Antibody variants against a bdelloid AMP-binding enzyme C-terminal domain

An arginine, set beside a tyrosine in an otherwise acidic loop, marks this site on the AMP-binding enzyme C-terminal domain-containing protein from Bdelloidea. The binder is an antibody Fv, numbered sequentially along each chain. Nothing here is measured: all structures and effects on binding are computed predictions.

Target sequence: MIIRGGVNIYPIEIENVIIEHPSVAEAQIFSIPDERYGEEVCAWIKLKPNAPKCEPNDITQFLTDKIAFFKIPKHIRIVDKFIMTPTGKVQKFKLSEAMVHELKERGDSKK

Starting design: VH: QVQLVQSGAEVKKPGASVKVSCKASGYTFTDAFIHWVRQAPGQGLEWMGWIDLEDGHANYAQKVQGRVTMTADTSTSTAYMDLRSLRSDDTAVYYCARTDPHGIIDVWGQGTTVTVSS VL: DIVMTQTPLSLSVTPGQPASISCKSSQSVVNKLGRIFFYWYLQKPGQPPQLLIYEASKRASGVPDRFSGSGSGTDFTLKISRVEAEDVGIYYCMQTLQNPLTFGQGTKVEIK

Backbone model:
Amino acid sequence: MIIRGGVNIYPIEIENVIIEHPSVAEAQIFSIPDERYGEEVCAWIKLKPNAPKCEPNDITQFLTDKIAFFKIPKHIRIVDKFIMTPTGKVQKFKLSEAMVHELKERGDSKK
Amino acid sequence: QVQLVQSGAEVKKPGASVKVSCKASGYTFTDAFIHWVRQAPGQGLEWMGWIDLEDGHANYAQKVQGRVTMTADTSTSTAYMDLRSLRSDDTAVYYCARTDPHGIIDVWGQGTTVTVSS
Amino acid sequence: DIVMTQTPLSLSVTPGQPASISCKSSQSVVNKLGRIFFYWYLQKPGQPPQLLIYEASKRASGVPDRFSGSGSGTDFTLKISRVEAEDVGIYYCMQTLQNPLTFGQGTKVEIK
């Protein structure tokens, strides 16, 4: 469960909607720390083999009329693979750490 | 010098509406939430909702859901709370309060007294 | 809803003496990332609330060091090491972890 600005957000609800997108093979919804909201919603998306090109904004557009606005992930990344345990389970806290690191590098590199 | 300056006192009859304004200065208006909190005479503080000034979305307390609209005008750095279908138990001082960039409610307006009486 | 319960509801203090106010929440006000969504406010007579303590233990800018906050999870305490006349008013605890944001009932602090 993610708590964003006092509102409960359940990753499985969002994951179940995103996976209906024809290009999506798997989605992982998790949170990162956010100073304003406490937590902020992130999505890492793995596409189907040979899927049409799909950008993060295509996922946002897909969700816009399907879930409430505050549930739409603020940060979306298309990835080739997830960080997994030896038994094939995704470790969401590892995705959160990686996402925080990536956002920090983008802020530090300022165009 | 962050300041929130609210509109003046209002006297209303049951069934009317009231719109309270909250003008912000001394910070970037869109970087914060505005919360609305009321205090009935001799009572504690009751949260009514907040508006995210970056995207204009609001969240309301269940007790006032359906009767309240929170809006903002970024060109004037002013937030508004419109409460409709007023009842005598809506008599209170209404406060606006902002969050800082870390989500901490740190600055409050002076309050607006709304009196609802027959 | 997270219920915030303050004790005592009224406190009469001799100037220069310590004061202590307790606040208990019906459930934890700490998120899974360890951030504490607990605050203390003072409402002086005729004034809006003013922030004293944020995140349970951190003093807001301009708040004298005689004010201190402590606690975690569900049990929180505000202490005033030496009460002064300007400390008179109603003290409120508050949580912002979950909507609706909720306040304690208030503790009225008076000088005797």
């Amino acid at each position: 469960m993610i708590i964003r600005g006092g509102v409960n957000i359940y990753p499985i609800e969002i994951e179940n909607v995103i996976i209906e997108h024809p290009s999506v093979a798997e989605a992982q919804i998790f949170s990162i720390p956010d100073e304003r909201y406490g937590e902020e919603v992130c999505a890492w998306i793995k596409l189907k083999p040979n899927a049409p090109k799909c950008e993060p904004n295509d996922i946002t557009q897909f969700l816009t009329d399907k879930i409430a606005f505050f549930k739409i992930p603020k940060h979306i990344r298309i990835v080739d693979k997830f960080i997994m345990t030896p038994t094939g389970k995704v470790q969401k806290f590892k995705l959160s750490e990686a996402m925080v690191h990536e956002l920090k590098e983008r802020g530090d590199s300022k165009k | 010098q962050v300041q929130l300056v609210q509109s003046g006192a209002e006297v209303k009859k049951p069934g009317a509406s009231v719109k309270v304004s909250c003008k912000a200065s001394g910070y970037t208006f869109t970087d914060a939430f505005i919360h609305w909190v009321r205090q009935a005479p001799g009572q504690g503080l009751e949260w009514m909702g907040w508006i995210d000034l970056e995207d204009g979305h609001a969240n309301y307390a269940q007790k006032v859901q359906g009767r309240v609209t929170m809006t903002a005008d970024t060109s004037t750095s002013t937030a508004y709370m419109d409460l409709r279908s007023l009842r005598s138990d809506d008599t209170a001082v209404y406060y606006c309060a902002r969050t800082d960039p870390h989500g901490i409610i740190d600055v409050w307006g002076q309050g607006t007294t709304v009196t609802v009486s027959s | 809803d997270i219920v915030m319960t303050q004790t005592p509801l009224s406190l009469s203090v001799t100037p220069g003496q310590p004061a202590s106010i307790s606040c208990k929440s019906s459930q934890s006000v700490v998120n899974k990332l360890g951030r504490i969504f607990f605050y203390w406010y003072l409402q002086k007579p005729g004034q809006p609330p003013q922030l004293l303590i944020y995140e349970a233990s951190k003093r807001a800018s301009g708040v004298p060091d005689r004010f201190s906050g402590s606690g975690s999870g569900t049990d929180f305490t505000l202490k005033i090491s030496r009460v002064e006349a300007e400390d008179v008013g109603i003290y409120y605890c508050m949580q912002t972890l979950q909507n609706p944001l909720t306040f304690g009932q208030g503790t009225k602090v008076e000088i005797k």

That arginine, target Arg36, forms salt bridges with heavy Asp52 and Glu54, and its neighbor Tyr37 hydrogen-bonds to heavy Asp52. Each variant is made from, and compared with, the best design so far, called the baseline.

What is the predicted impact of heavy Gly103Asn on binding strength? It decreases. This CDR-H3 glycine grazes target Glu35 and Arg36, and with asparagine the antibody cannot be placed reliably. A side chain may crowd the loop or change its shape.

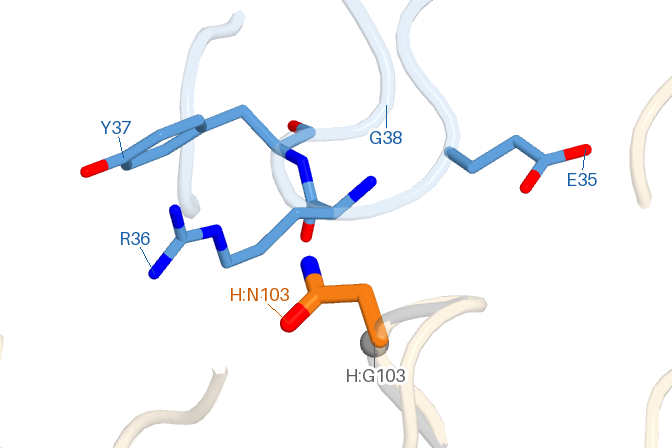
Heavy Gly103Asn is overlaid on the baseline pose by target Glu35 to Gly38, with the old residue gray, the new orange and the target blue. The close-ups each come from a single predicted structure, whose polar contacts are dashed; the text goes by what most predictions agree on, which may be fewer bonds.

Light Phe37Thr: keep or toss? Toss; predicted binding worsens greatly. The CDR-L1 ring lies against target Gly38, and the variant has no dependable pose. Glycine leaves its backbone open to a flat ring, and threonine is probably too small to cover it.

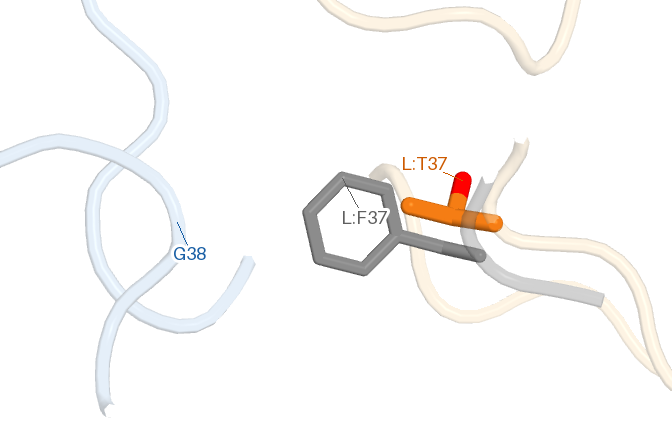
Light Phe37Thr is shown with target Gly38.

How does light Gln98His compare with the baseline in predicted affinity? It falls far short. In CDR-L3, glutamine rests on target Ile3 and hydrogen-bonds to Asn8. Histidine leaves the docking uncertain, perhaps because its ring cannot match the flexible amide's reach.

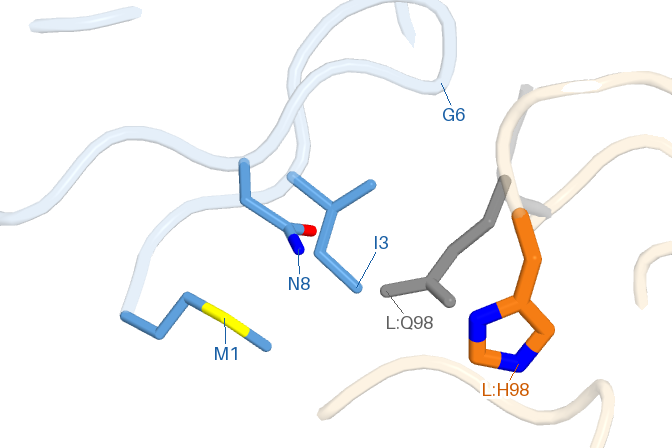
Light Gln98His is overlaid on the baseline pose near target Ile3 and Asn8.

Does heavy Asp55Leu enhance binding? No, it sharply reduces modelled binding. This CDR-H2 aspartate sits against target Phe69, which might seem to invite leucine, yet no convincing complex emerges. Aspartate may be supporting the turn of its own loop.

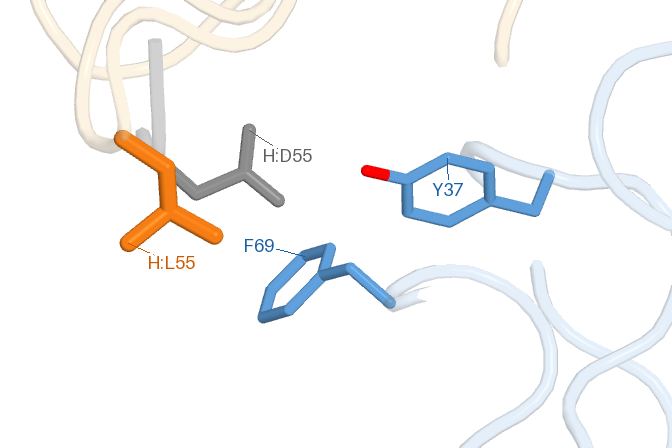
Heavy Asp55Leu is overlaid on the baseline pose near target Tyr37 and Phe69.

Does light Leu101Phe improve on the baseline? Yes, predicted binding improves, and this variant becomes the baseline. Leucine makes no lasting contact from this CDR-L3 position, whereas phenylalanine reaches target Gly5 and Gly6, whose bare backbone plausibly suits a ring. Heavy Trp50 also gains packing against target Gly5 and Tyr37 and a hydrogen bond to the Gly5 backbone.

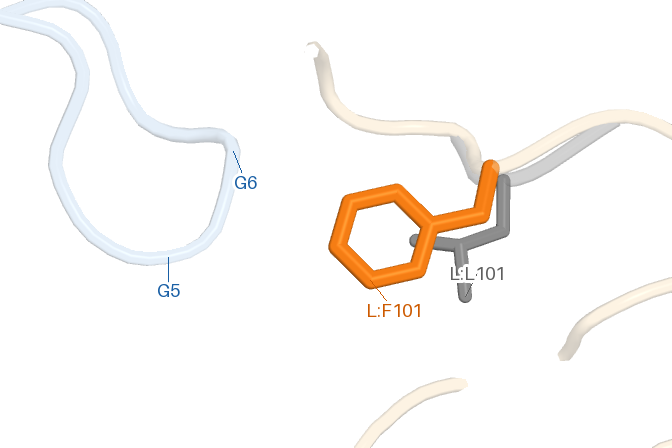
Light Leu101Phe is shown with target Gly5 and Gly6.

Is light Leu97Met expected to strengthen, weaken or preserve binding? It weakens it greatly, by this estimate. The CDR-L3 leucine meets target Ile3, while methionine yields no trustworthy pose. Both are hydrophobic, so leucine's branched, less flexible shape probably matters.

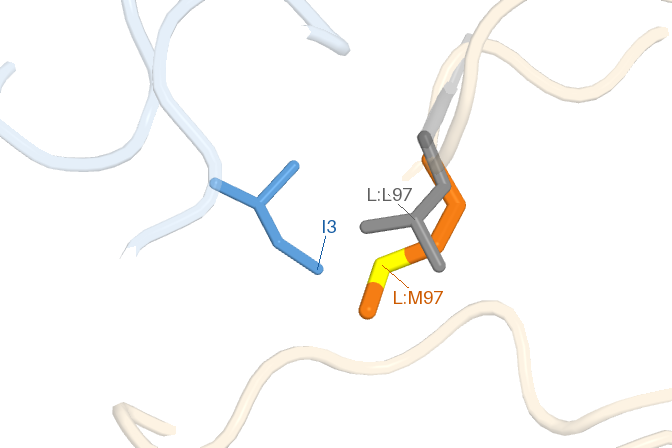
Light Leu97Met is shown with target Ile3.

What does heavy Asn59His do to predicted binding strength? It leaves it about the same, so the baseline stays. The CDR-H2 asparagine only brushes target Gly5 and Val7. Histidine settles against target Phe70, but heavy Trp50 loses its hydrogen bond to Gly5. These changes may cancel, or both may be minor.

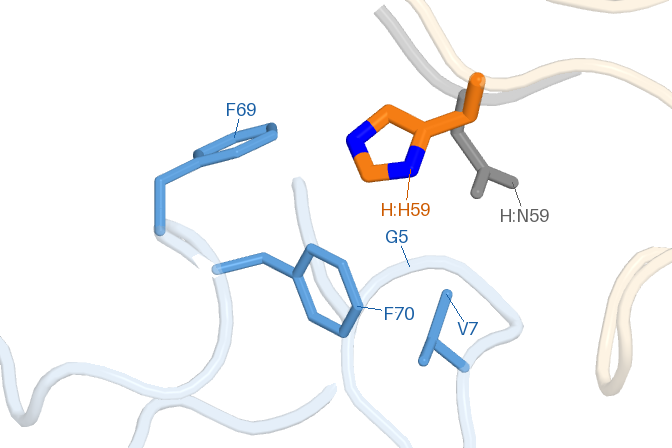
Heavy Asn59His is shown with target Gly5, Val7, Phe69 and Phe70.

Heavy Phe33Leu: keep or toss? Keep; computed binding improves, giving a new baseline. Both side chains lie against target Arg36 and Tyr37 from CDR-H1, but with leucine the backbone of heavy Asp31 gains a hydrogen bond to Arg36. The smaller residue may let the arginine settle closer to the loop.

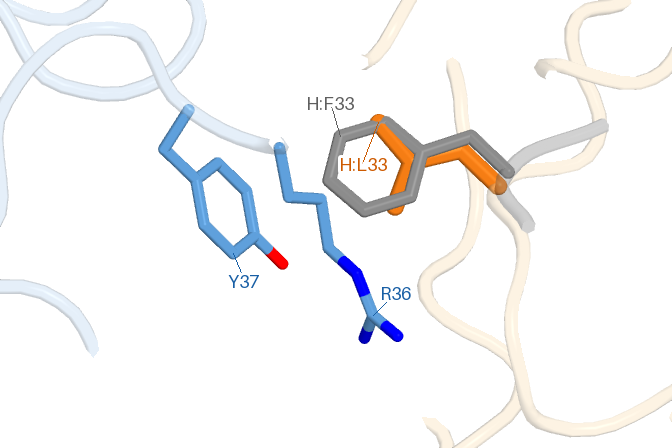
Heavy Phe33Leu is shown with target Arg36 and Tyr37.

How does light Asn99Tyr compare with the baseline in modelled affinity? It falls far below it. This CDR-L3 asparagine shares a backbone-to-backbone hydrogen bond with target Gly6, and the variant's placement is uncertain. Such bonds need a close approach, which a bulky tyrosine could obstruct.

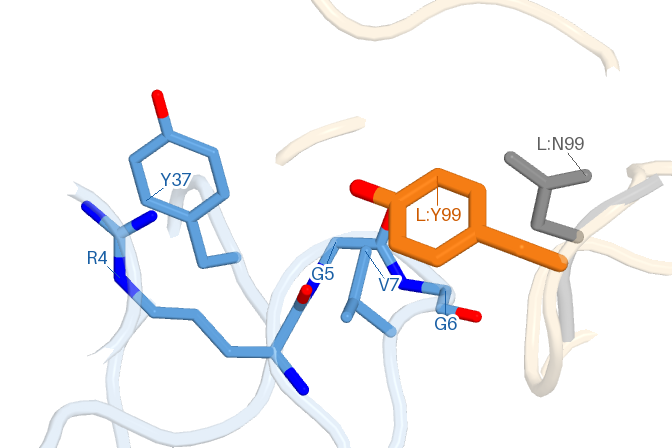
Light Asn99Tyr is overlaid on the baseline pose near target Arg4 to Val7 and Tyr37.

Does heavy Asn59Trp enhance binding? No, predicted binding is essentially unaltered, and asparagine stays. Tryptophan replaces glancing contacts with packing against target Val7, Phe69 and Phe70. Meanwhile heavy Leu33 loses its packing on target Tyr37, and heavy Trp50 its hydrogen bond to target Gly5. As with histidine, reaching this hydrophobic patch brings no net benefit.

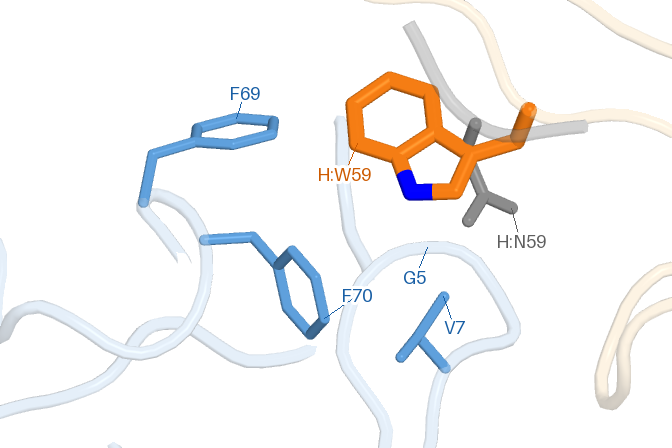
Heavy Asn59Trp is shown with target Gly5, Val7, Phe69 and Phe70.

Does heavy Pro101Leu improve on the baseline? No, computed binding is on a par, and proline is retained. Both residues skim target Glu35 and Arg36 from CDR-H3, and leucine also grazes Lys111. Such faint contact with charged residues probably offers a hydrophobic side chain little.

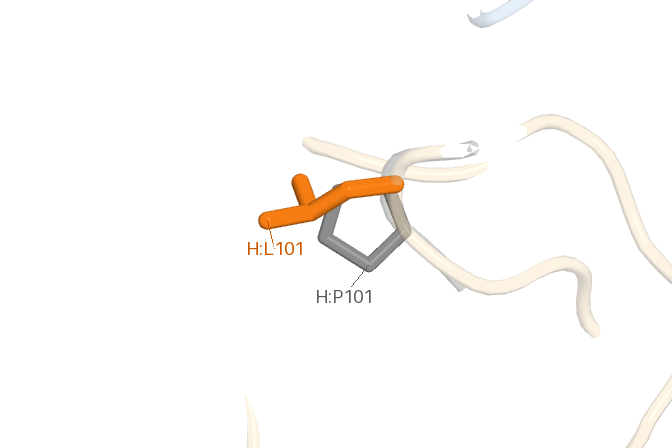
Heavy Pro101Leu is shown with no target residue near enough to draw.

Is light Phe101Leu expected to strengthen, weaken or preserve binding? It weakens it greatly, by this estimate. Restoring leucine removes the ring's contact with target Gly5 and Gly6, and heavy Trp50 no longer presses on Gly5. Light Asn99 gains packing on target Gly6, apparently too little to compensate.

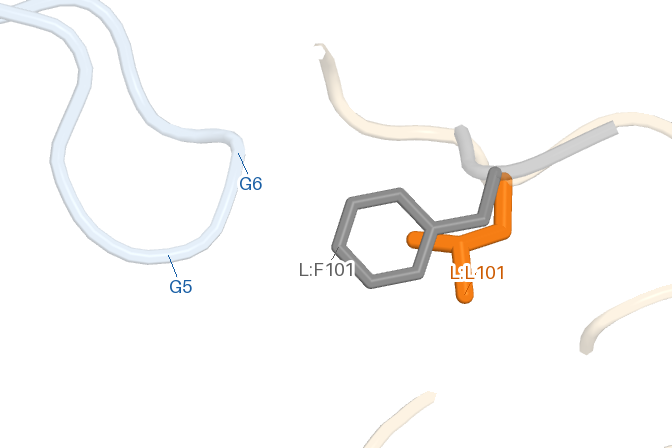
Light Phe101Leu is shown with target Gly5 and Gly6.

What is the predicted impact of heavy Gly103Gln on binding strength? It decreases. Where glycine hardly meets the target, glutamine lies against Arg36 and Tyr37 and forms a backbone-to-backbone hydrogen bond with Glu35. These gains do not explain the result; strain in the CDR-H3 loop might.

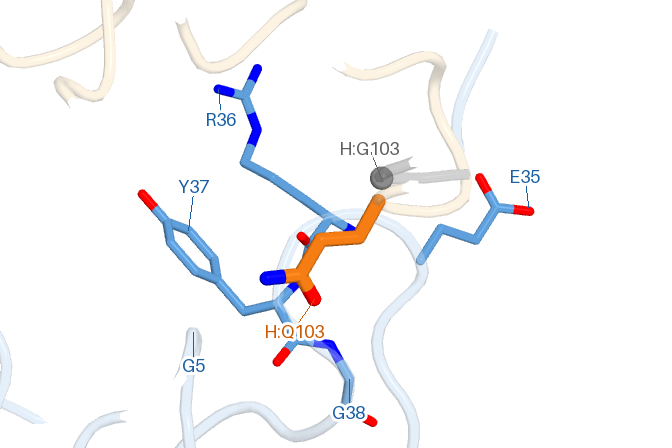
Heavy Gly103Gln is shown with target Gly5 and Glu35 to Gly38.

Light Leu33Phe: keep or toss? Keep; predicted binding improves greatly, and this becomes the baseline. The CDR-L1 leucine contacts target Pro33 and Glu39. Phenylalanine holds both and extends along the strand to Ser31 and Ile32, suggesting that a broad ring covers this surface more fully.

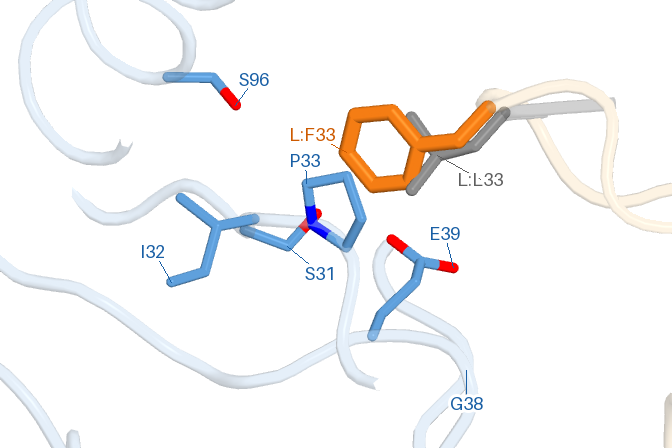
Light Leu33Phe is shown with target Ser31 to Pro33, Gly38, Glu39 and Ser96.

How does light Asn31Ala compare with the baseline in predicted affinity? It falls far short. Asparagine only brushes target Gly38 and Glu39, and alanine makes no stable contact. However, light Arg35 loses its hydrogen bond to the backbone of target Asp34, so the asparagine may help organize CDR-L1.

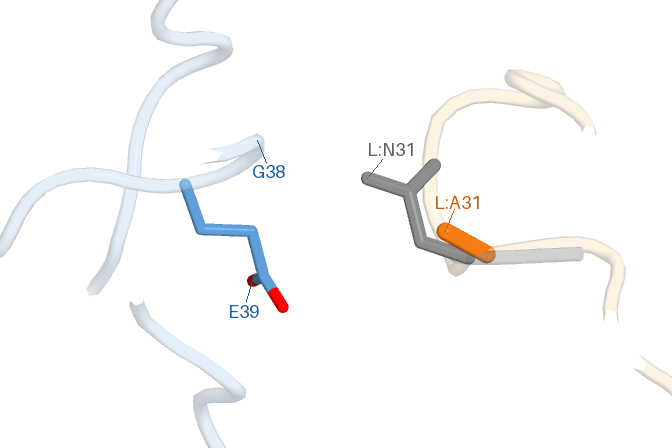
Light Asn31Ala is shown with target Gly38 and Glu39.

Does heavy Gly103Leu enhance binding? No, it reduces modelled binding. Leucine adds packing against target Arg36 and Tyr37, and heavy Pro101 gains a main-chain hydrogen bond with Arg36, but heavy His102 loses its bond to target Glu35. Since polar and hydrophobic replacements both fare worse, the loop probably depends on glycine's small size or backbone freedom.

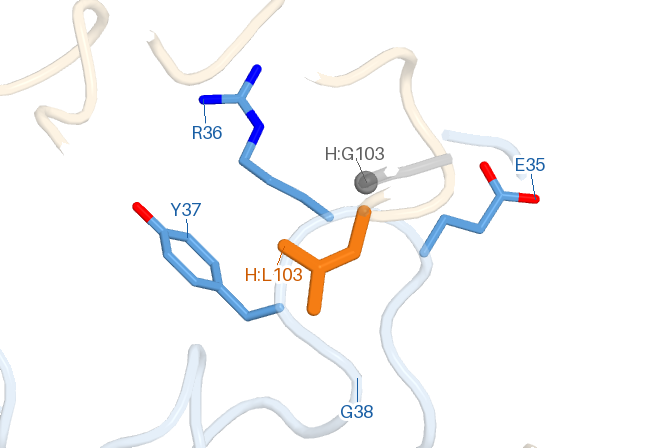
Heavy Gly103Leu is shown with target Glu35 to Gly38.

Does heavy Trp50Met improve on the baseline? No, predicted binding is on a par, and tryptophan stays. Methionine preserves this CDR-H2 position's packing against target Gly5, but gives up the hydrogen bond to it and the contact with Tyr37. Those lost interactions therefore seem dispensable.

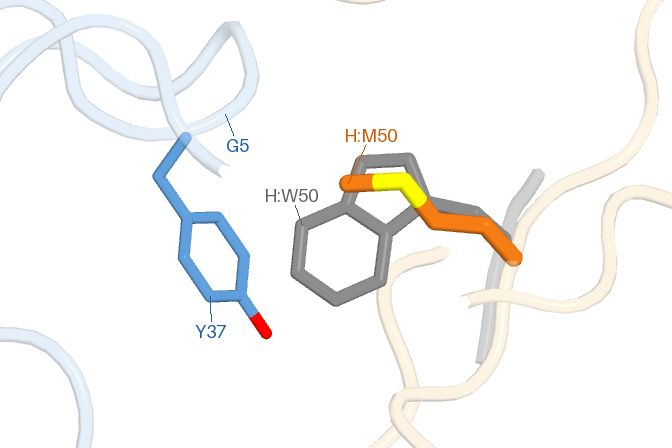
Heavy Trp50Met is shown with target Gly5 and Tyr37.

The best design overall combines heavy Phe33Leu with light Leu33Phe/Leu101Phe. It is predicted to bind far better than the starting design, through a confidently modelled interface.

Final design: VH: QVQLVQSGAEVKKPGASVKVSCKASGYTFTDALIHWVRQAPGQGLEWMGWIDLEDGHANYAQKVQGRVTMTADTSTSTAYMDLRSLRSDDTAVYYCARTDPHGIIDVWGQGTTVTVSS VL: DIVMTQTPLSLSVTPGQPASISCKSSQSVVNKFGRIFFYWYLQKPGQPPQLLIYEASKRASGVPDRFSGSGSGTDFTLKISRVEAEDVGIYYCMQTLQNPFTFGQGTKVEIK

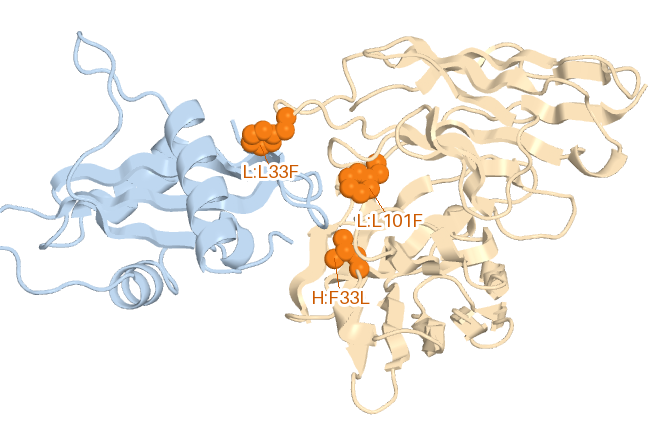
The whole final complex is shown with the target pale blue, the binder pale orange and the side chains that differ from the start as orange spheres.

For this target, the predictions favor flat rings on the light chain: Phe101 over target Gly5 and Gly6, Phe37 over target Gly38, and Phe33 along target Ser31 to Pro33. They also favor branched light Leu97 against target Ile3, and amides at light Gln98, Asn99 and Asn31, which form hydrogen bonds or may shape their loops. On the heavy chain, they prefer leucine to phenylalanine at position 33, beside target Tyr37, and aspartate to leucine at position 55, beside target Phe69.

The modelled interface also matches charges, with heavy Asp52 and Glu54 at target Arg36 and light Lys32 at target Glu39, although no variant tests these pairs. The replacements at heavy Trp50, Asn59 and Pro101 make little difference. The predictions argue against putting a side chain on heavy Gly103, shrinking the light-chain rings, or replacing the light-chain amides. Extra contacts appear to help only where the surrounding loops can accommodate them.